# Reading an antibody interface with Peptidase S24

An arginine, with its long side chain and positively charged tip, sits on a strand in the binding site of Peptidase S24 from Azospirillum. The binder is an antibody Fv. All structures and binding effects described here are predicted by computer, not measured in a laboratory.

Target sequence: MQWPLPVIARPCPVIQVEALVSAGFPSPAADYVEGRIDLTEVLVPHPSSTFTLRVVGHSMVRAGIHDGDFAIVDRSLVARHDDVVVAALDGELVCKRLLRRSGRVYLVAESDDPAYRPIEVTDRDSFEIWGVVTATIRMHRR

Starting binder: VH: QVQLVQSGAEVKKPGASVKVSCKASGYTSKNYYIHWVRQAPGQGLEWMGYIELRFGIAKYNEKFKGKATMTSDTSASTAYMELSSLRSDDTAVYYCARMTGVEYQMDYWGQGTTVTVSS VL: DIVMTQSPSTLSASVGDRVTITCKASQSIRDELAWYQQKPGKAPKLLISDADDLQSGVPSRFSGSGSGTEFTLTISSLQPDDFATYFCQQSIIKPITFGQGTKLEIK

The two are predicted to dock like this:
């Protein structure tokens, strides 16, 4: 597992292409409406509190988070029900879904592997929600 | 033991500004969120927003955007809230409160700061 | 915004009585509700989190129940120290909102 790294945020404007919806069929790029977005503003709205880490393992595959993905983690956010979080448990960072159920808080894997069991967050264990995962980036090609 | 100690009462004229402080003491490193809640005379409680102390990042109730500015001084374990362009209906007690756990629960409160806006 | 409506607005009761205060949310908040006690001139005090989870140091005569949109705070046998104003609070979505309060007075 790689340690979380702080994000260095610089403007990254890119062209956002929108499909021509009224025509009902795909068209060449000449028919597209173009605009610009800043990927840094989209992905990193709070640069000073945002970190990346490399996902290791398969515990979150049903959430679309795979081994080798980059997780964008904001440490300034309050964790809520259904958030994907990075938690510190026994000195180890883990990525889990935070669920509230019957007044209790659980950290659960999103996997079909039955070896991943829910972890109940008690007062002793709950002190270490390290951050909230706001995005994941999966690289398909360089 | 955890304490939130707020700055003293303020009397201001309309159009002025005021900056309220909230110093946390007795903390361990796990309590990074300070909420601000106001209570106008004879009224209920109204959530204004919170600030994350380490990074100085605030989240506002939309009602108070432009009126309130929340800042922090992490080295002093202190949160600040500045109210601008004061009006008589800004007269209220302003509380800071900390949150523990994973949700918006306010388990420790400051003593409150009374801000009175009068001509 | 989620509107939190408490009933009654004022409740008169005697020491030893059992009282119930109701809080209704304008939409489901699951169990993400807190109860606070406030005495005149003092800050609110958290009594119950997550609808039914009693905070440390709060007397066992206080209890909470409910889920979804309807919640209750019950005091099983009133003591002189319990005369105060009580607020419910939802935390499921921002802005965080409070009920208008229920003032519990001595009869």
């Amino acid at each position: 597992m790689q340690w979380p790294l702080p994000v260095i945020a610089r403007p990254c404007p890119v062209i956002q292409v929108e499909a021509l919806v009224s025509a009902g069929f795909p068209s060449p790029a000449a028919d597209y409406v173009e605009g610009r977005i800043d990927l840094t503003e989209v992905l990193v709205p709070h640069p000073s509190s945002t970190f990346t880490l490399r996902v290791v393992g398969h515990s979150m595959v049903r959430a679309g988070i795979h081994d080798g993905d980059f997780a964008i983690v904001d440490r300034s956010l309050v964790a809520r029900h259904d958030d994907v979080v990075v938690a510190a448990l026994d000195g180890e960072l883990v990525c889990k879904r935070l669920l509230r159920r019957s007044g209790r808080v659980y950290l659960v894997a999103e996997s079909d592997d039955p070896a991943y069991r829910p972890i109940e967050v008690t007062d002793r264990d709950s002190f270490e929600i390290w951050g909230v995962v706001t995005a994941t980036i999966r690289m398909h090609r360089r | 033991q955890v304490q939130l100690v707020q700055s003293g009462a303020e009397v201001k004229k309309p159009g002025a500004s005021v900056k309220v402080s909230c110093k946390a003491s007795g903390y361990t490193s796990k309590n990074y969120y300070i909420h601000w809640v106001r209570q106008a005379p004879g009224q209920g409680l109204e959530w204004m927003g919170y600030i994350e102390l380490r990074f100085g990042i605030a989240k506002y109730n939309e009602k108070f955007k432009g009126k309130a500015t929340m800042t922090s001084d992490t080295s002093a374990s202190t949160a600040y809230m500045e109210l601008s362009s004061l009006r008589s209906d800004d007269t209220a007690v302003y509380y800071c409160a900390r949150m523990t756990g994973v949700e918006y629960q306010m388990d420790y409160w400051g003593q409150g700061t009374t801000v009175t806006v009068s001509s | 915004d989620i509107v939190m409506t408490q009933s009654p607005s004022t409740l008169s009761a005697s020491v030893g009585d059992r009282v119930t205060i109701t809080c209704k949310a304008s939409q489901s908040i699951r169990d993400e509700l807190a109860w606070y006690q406030q005495k005149p001139g003092k800050a609110p005090k958290l009594l119950i989190s997550d609808a039914d989870d009693l905070q440390s140091g709060v007397p066992s005569r206080f209890s909470g129940s409910g889920s979804g949109t309807e919640f209750t705070l019950t005091i099983s046998s009133l003591q002189p120290d319990d005369f105060a104003t009580y607020f419910c609070q939802q935390s499921i979505i921002k802005p965080i909102t409070f009920g208008q309060g229920t003032k519990l007075e001595i009869k």

H: and L: mark the binder's heavy and light chains, each numbered sequentially; unprefixed residues belong to the target. Each step is compared with the reference, the best design so far.

## 1. H:Y50P/H:E52D/H:K59N

In CDR-H2, H:Tyr50 rests on Val78, H:Glu52 touches Ser76, and H:Lys59 hydrogen-bonds to His46. Do these substitutions weaken or strengthen the association?

Prediction: They weaken it, and the starting design remains the reference. No reliable pose emerges. Proline may distort the backbone, but its effect is not isolated.

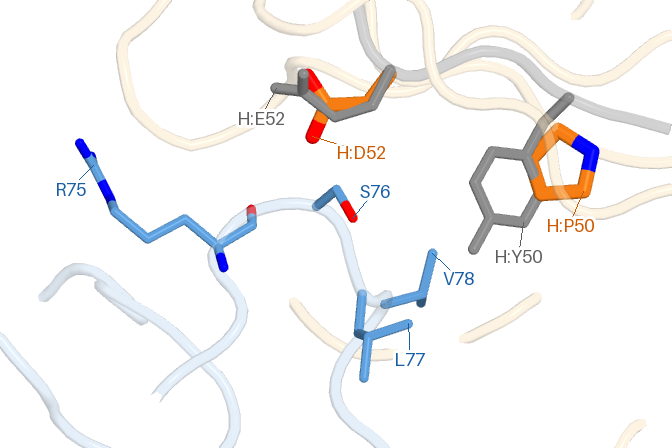
H:E52D/H:Y50P near Arg75 through Val78, with old side chains gray, new ones orange and target residues blue. Only one of the repeated predictions is pictured each time, with dashes for its possible hydrogen bonds; the discussion ignores those that don't recur across predictions.

## 2. H:Y50T/L:R30S/L:D50T

H:Tyr50 contacts Val78, L:Arg30 in CDR-L1 meets His81, and L:Asp50 in CDR-L2 salt-bridges Arg100 and touches Gly103. Is binding lower or higher afterward?

Prediction: Lower, so the reference stays. The pose is uncertain, though small neutral side chains plausibly sacrifice packing and charge pairing.

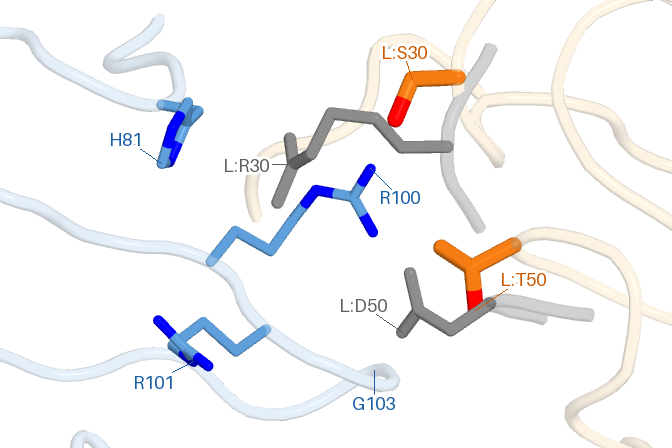
L:D50T/L:R30S with His81, Arg100 and Gly103.

## 3. H:Y33M/L:D31L

H:Tyr33 in CDR-H1 covers Ser76, Leu77 and Val78 and hydrogen-bonds to the Arg75 and Leu77 backbones. L:Asp31 grazes Arg100 and Ser102. Does this variant retain less affinity than the reference?

Prediction: Yes, far less, and it is dropped. It cannot be placed reliably. Losing the well-connected ring seems the likelier cause.

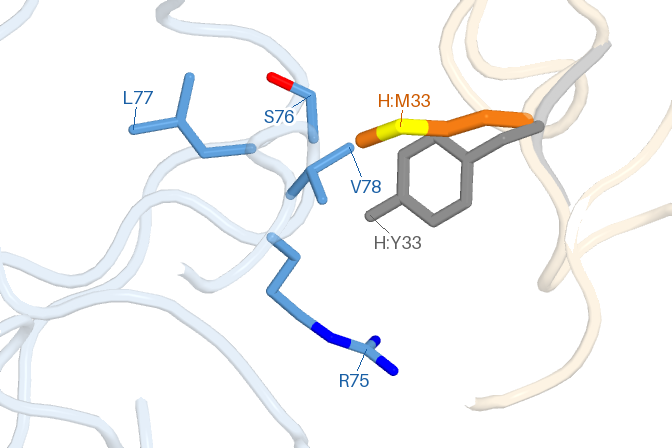
H:Y33M laid onto the earlier pose, beside Arg75 through Val78.

## 4. H:M99Q/L:E32Q/L:D53Y

H:Met99 in CDR-H3 touches Val78, L:Glu32 salt-bridges Arg100, and L:Asp53 has no lasting contact. Weaker or stronger: the binder with these substitutions?

Prediction: Stronger, and it becomes the reference. H:Gln99 still touches Val78, L:Gln32 only brushes His81, and L:Tyr53 lies against Ser102 and Gly103. Arg100 loses its salt bridges to L:Glu32 and H:Glu103 but gains packing and a backbone hydrogen bond from H:Val102. The added packing may outweigh the lost charge pairs.

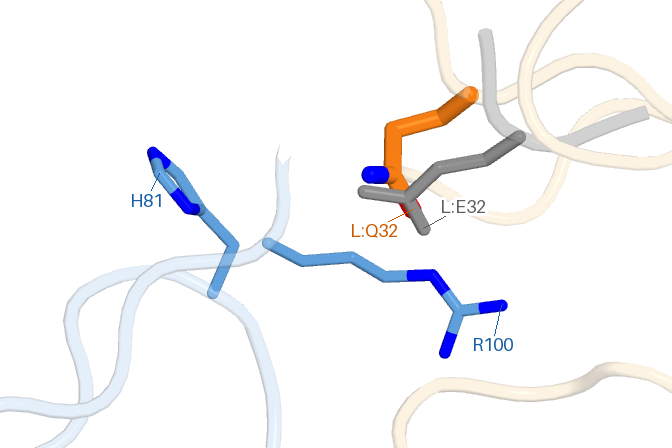
L:E32Q with His81 and Arg100.

## 5. H:F55Q/L:Q32Y

H:Phe55 in CDR-H2 spans Ser48, Ser49, Arg75 and Ser76, while L:Gln32 skims His81. Is this variant a poorer binder than the reference?

Prediction: Yes, much poorer, and it is discarded. No dependable pose appears. Glutamine probably cannot replace the broad aromatic face, although the new tyrosine could share the blame.

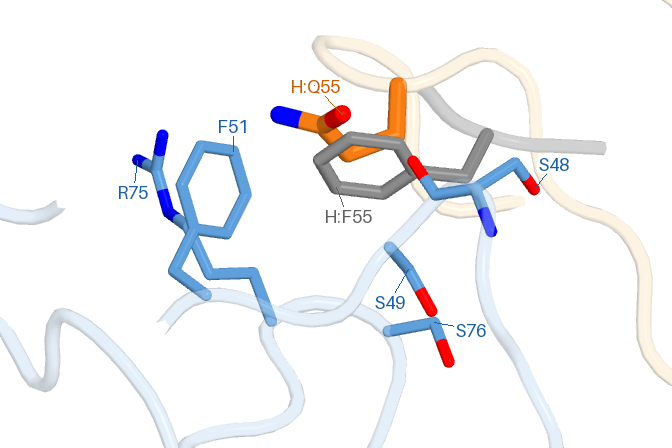
H:F55Q among Ser48, Ser49, Phe51, Arg75 and Ser76.

## 6. L:R30Q/L:D52L

L:Arg30 leans on His81, and L:Asp52 in CDR-L2 just reaches Ser102. What happens to binding with these substitutions?

Prediction: It gets much weaker, so the reference stands. The pose is unresolved, and the modest original contacts do not explain so large a loss.

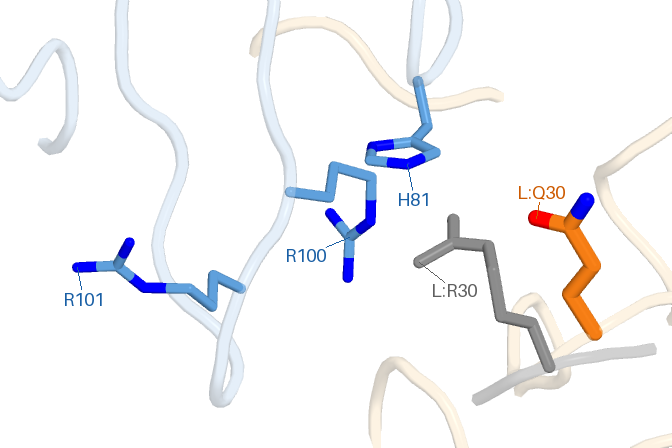
L:R30Q with His81, Arg100 and Arg101.

## 7. H:Y33F/L:I92K

H:Tyr33 covers Ser76 through Val78 and hydrogen-bonds to the Leu77 backbone. In CDR-L3, the L:Ile92 backbone bonds to Arg80. Does this variant weaken or strengthen the association?

Prediction: It strengthens it, and both substitutions carry forward. H:Phe33 keeps the packing without the hydrogen bond, and L:Lys92 keeps the backbone bond. Alongside step 3, this suggests the ring matters more than its hydroxyl. The contacts leave the gain itself unexplained.

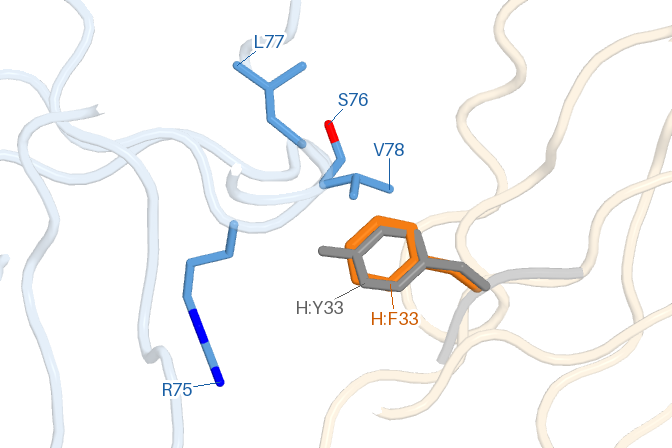
H:Y33F beside Arg75 through Val78.

## 8. H:K30T/H:Y104N

H:Lys30 in CDR-H1 touches Glu128, and H:Tyr104 in CDR-H3 lies against Val78 and Arg80. Is binding lower or higher afterward?

Prediction: Far lower, and neither substitution is kept. There is no trustworthy pose, but both shorter side chains may fail to reach their partners.

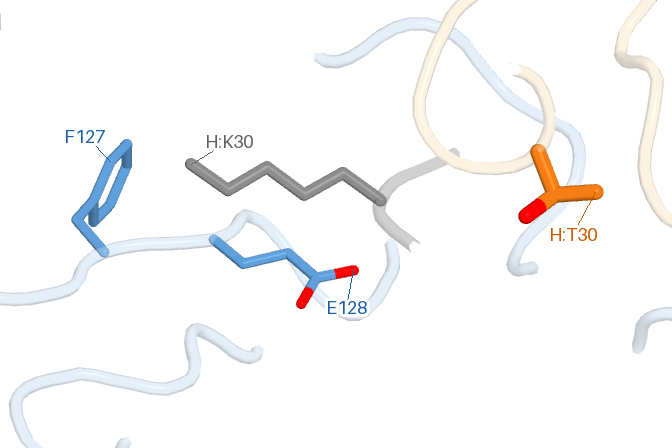
H:K30T laid onto the earlier pose, near Phe127 and Glu128.

## 9. H:G101Q/L:K94E

H:Gly101 in CDR-H3 makes no consistent contact, and L:Lys94 in CDR-L3 grazes Arg80. Does this variant retain less affinity than the reference?

Prediction: No, it holds more and becomes the reference. H:Gln101 reaches Phe127, Glu128 and Ile129, hydrogen-bonding to the Ile129 backbone; an amide suits an exposed strand backbone. L:Glu94 makes no lasting contact, but may ease repulsion near Arg80, which gains a salt bridge with H:Glu103. Either substitution could contribute.

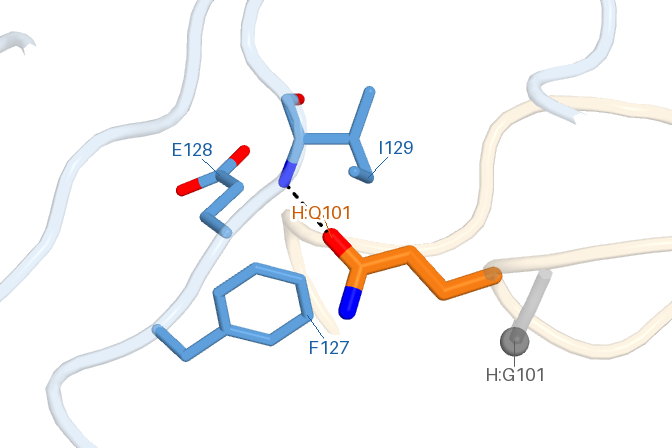
H:G101Q with Phe127, Glu128 and Ile129.

## 10. H:M106L/L:S91Y

H:Met106 in CDR-H3 has no stable target contact, and the L:Ser91 backbone hydrogen-bonds to Arg80. Weaker or stronger: the binder with this pair?

Prediction: Stronger, and the pair joins the reference. H:Leu106 still lacks a steady contact, L:Tyr91 preserves the bond, and L:Asp50 now also presses against Arg100. The benefit may be indirect, through better support of the binder's loops.

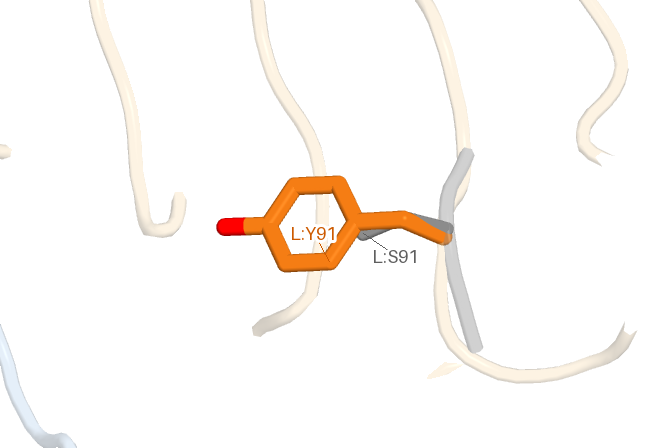
L:S91Y, with no target residue near enough to draw.

## 11. H:V102Y/L:Q32Y

H:Val102 nestles among Leu98, Arg100, Val105 and Ile129, its backbone bonded to Arg100. L:Gln32 brushes Arg80 and His81. Is this variant a poorer binder than the reference?

Prediction: Yes, and it is set aside. H:Tyr102 contacts only Val105, H:Gln101 loses its packing against Ile129, and L:Tyr32 remains marginal. Tyrosine appears too bulky for the hydrophobic patch that valine fits.

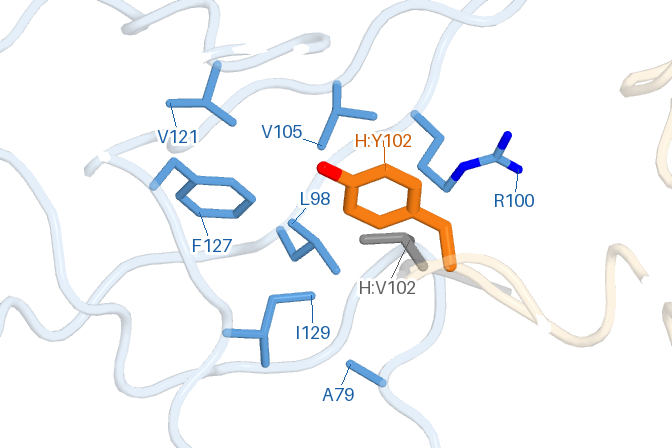
H:V102Y with Leu98, Arg100, Val105 and Ile129.

## 12. H:S29F/H:K30T

In CDR-H1, H:Ser29 skims Glu128. H:Lys30 rests against Glu128 and hydrogen-bonds to the Asp125 and Phe127 backbones. What happens to binding with these substitutions?

Prediction: It gets weaker, leaving the reference unchanged. H:Phe29 finds no steady partner, and H:Thr30 hardly reaches Glu128. CDR-H2 contacts also rearrange. Threonine probably lacks the length that lets lysine reach those backbone carbonyls.

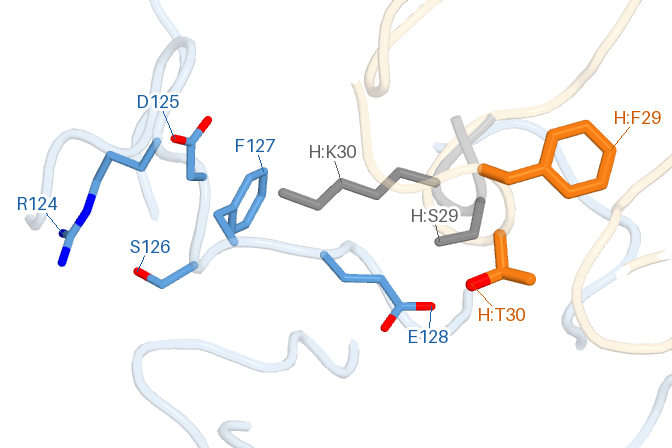
H:K30T/H:S29F beside Arg124 through Glu128.

## 13. H:R54Y/L:D52I/L:Y91R

H:Arg54 hydrogen-bonds to the Arg75 backbone despite their like charges. L:Asp52 bonds to Ser102, and the L:Tyr91 backbone to Arg80. Does this variant weaken or strengthen the association?

Prediction: It weakens it greatly and is dropped. H:Tyr54 and L:Ile52 lose steady contact. L:Arg91 keeps the backbone bond but brings positive charge near Arg100. Lost hydrogen bonds and new repulsion may both contribute.

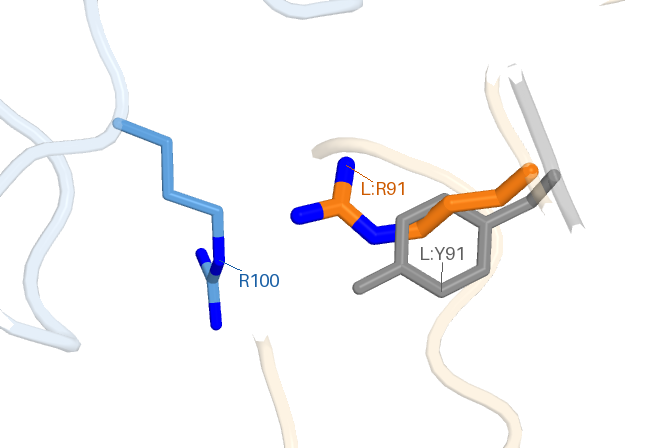
L:Y91R with Arg100.

## 14. H:F55N/L:D50N

H:Phe55 covers Ser48, Ser49, Phe51 and Arg75. L:Asp50 salt-bridges Arg100, touches Ser102 and hydrogen-bonds to the Gly103 backbone. Is binding lower or higher afterward?

Prediction: Much lower, so the reference holds. No convincing pose results. Asparagine supplies neither ring nor charge, a likely cost consistent with steps 2 and 5.

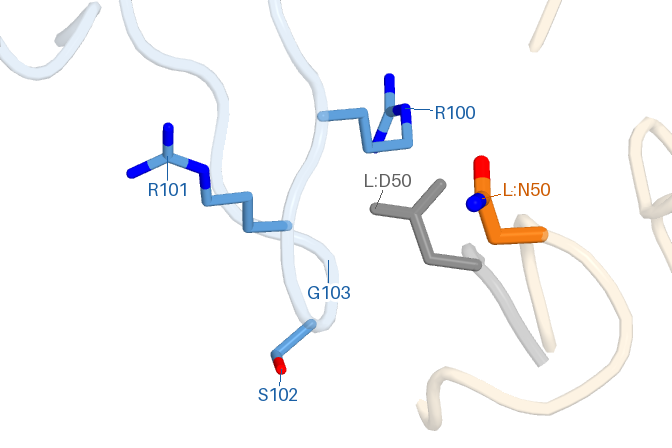
L:D50N beside Arg100 through Gly103.

## What this target wants

The best design comes from step 10 and is predicted to bind far better than the start. It carries H:Y33F/H:M99Q/H:G101Q/H:M106L and L:E32Q/L:D53Y/L:S91Y/L:I92K/L:K94E.

Final binder: VH: QVQLVQSGAEVKKPGASVKVSCKASGYTSKNYFIHWVRQAPGQGLEWMGYIELRFGIAKYNEKFKGKATMTSDTSASTAYMELSSLRSDDTAVYYCARQTQVEYQLDYWGQGTTVTVSS VL: DIVMTQSPSTLSASVGDRVTITCKASQSIRDQLAWYQQKPGKAPKLLISDADYLQSGVPSRFSGSGSGTEFTLTISSLQPDDFATYFCQQYKIEPITFGQGTKLEIK

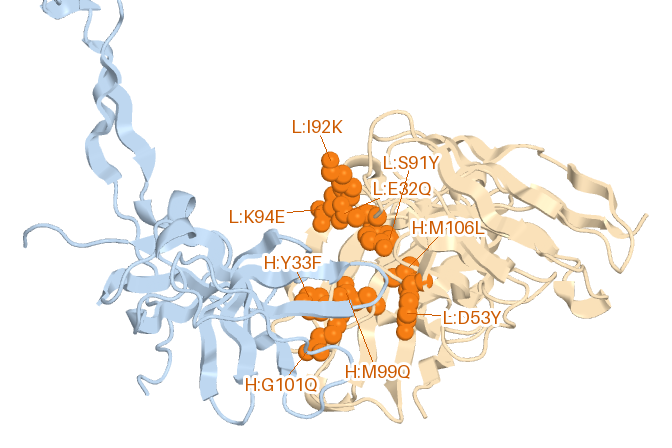
The final complex, with the target pale blue, the binder pale orange and changed side chains as orange spheres.

Because substitutions always come in groups, preferences at single positions are inferences. Around the Arg75 to Arg80 loop, the predictions favor aromatic rings: H:Phe33, H:Tyr50, H:Phe55 and H:Tyr104. Against Leu98, Val105 and Ile129, they favor compact, hydrophobic H:Val102. Long hydrogen-bond donors, H:Lys30 and H:Gln101, suit the backbone from Asp125 to Ile129.

Along Arg100 to Gly103, the predictions favor acidic L:Asp50 and L:Asp52 beside aromatic L:Tyr53, with L:Arg30 kept at His81. L:Tyr91 and L:Lys92 hold Arg80 through their backbones.

The predictions disfavor replacing the interface rings with nonaromatic side chains, shortening H:Lys30, putting a bulky ring in place of H:Val102, neutralizing L:Asp50, or placing an arginine beside Arg100.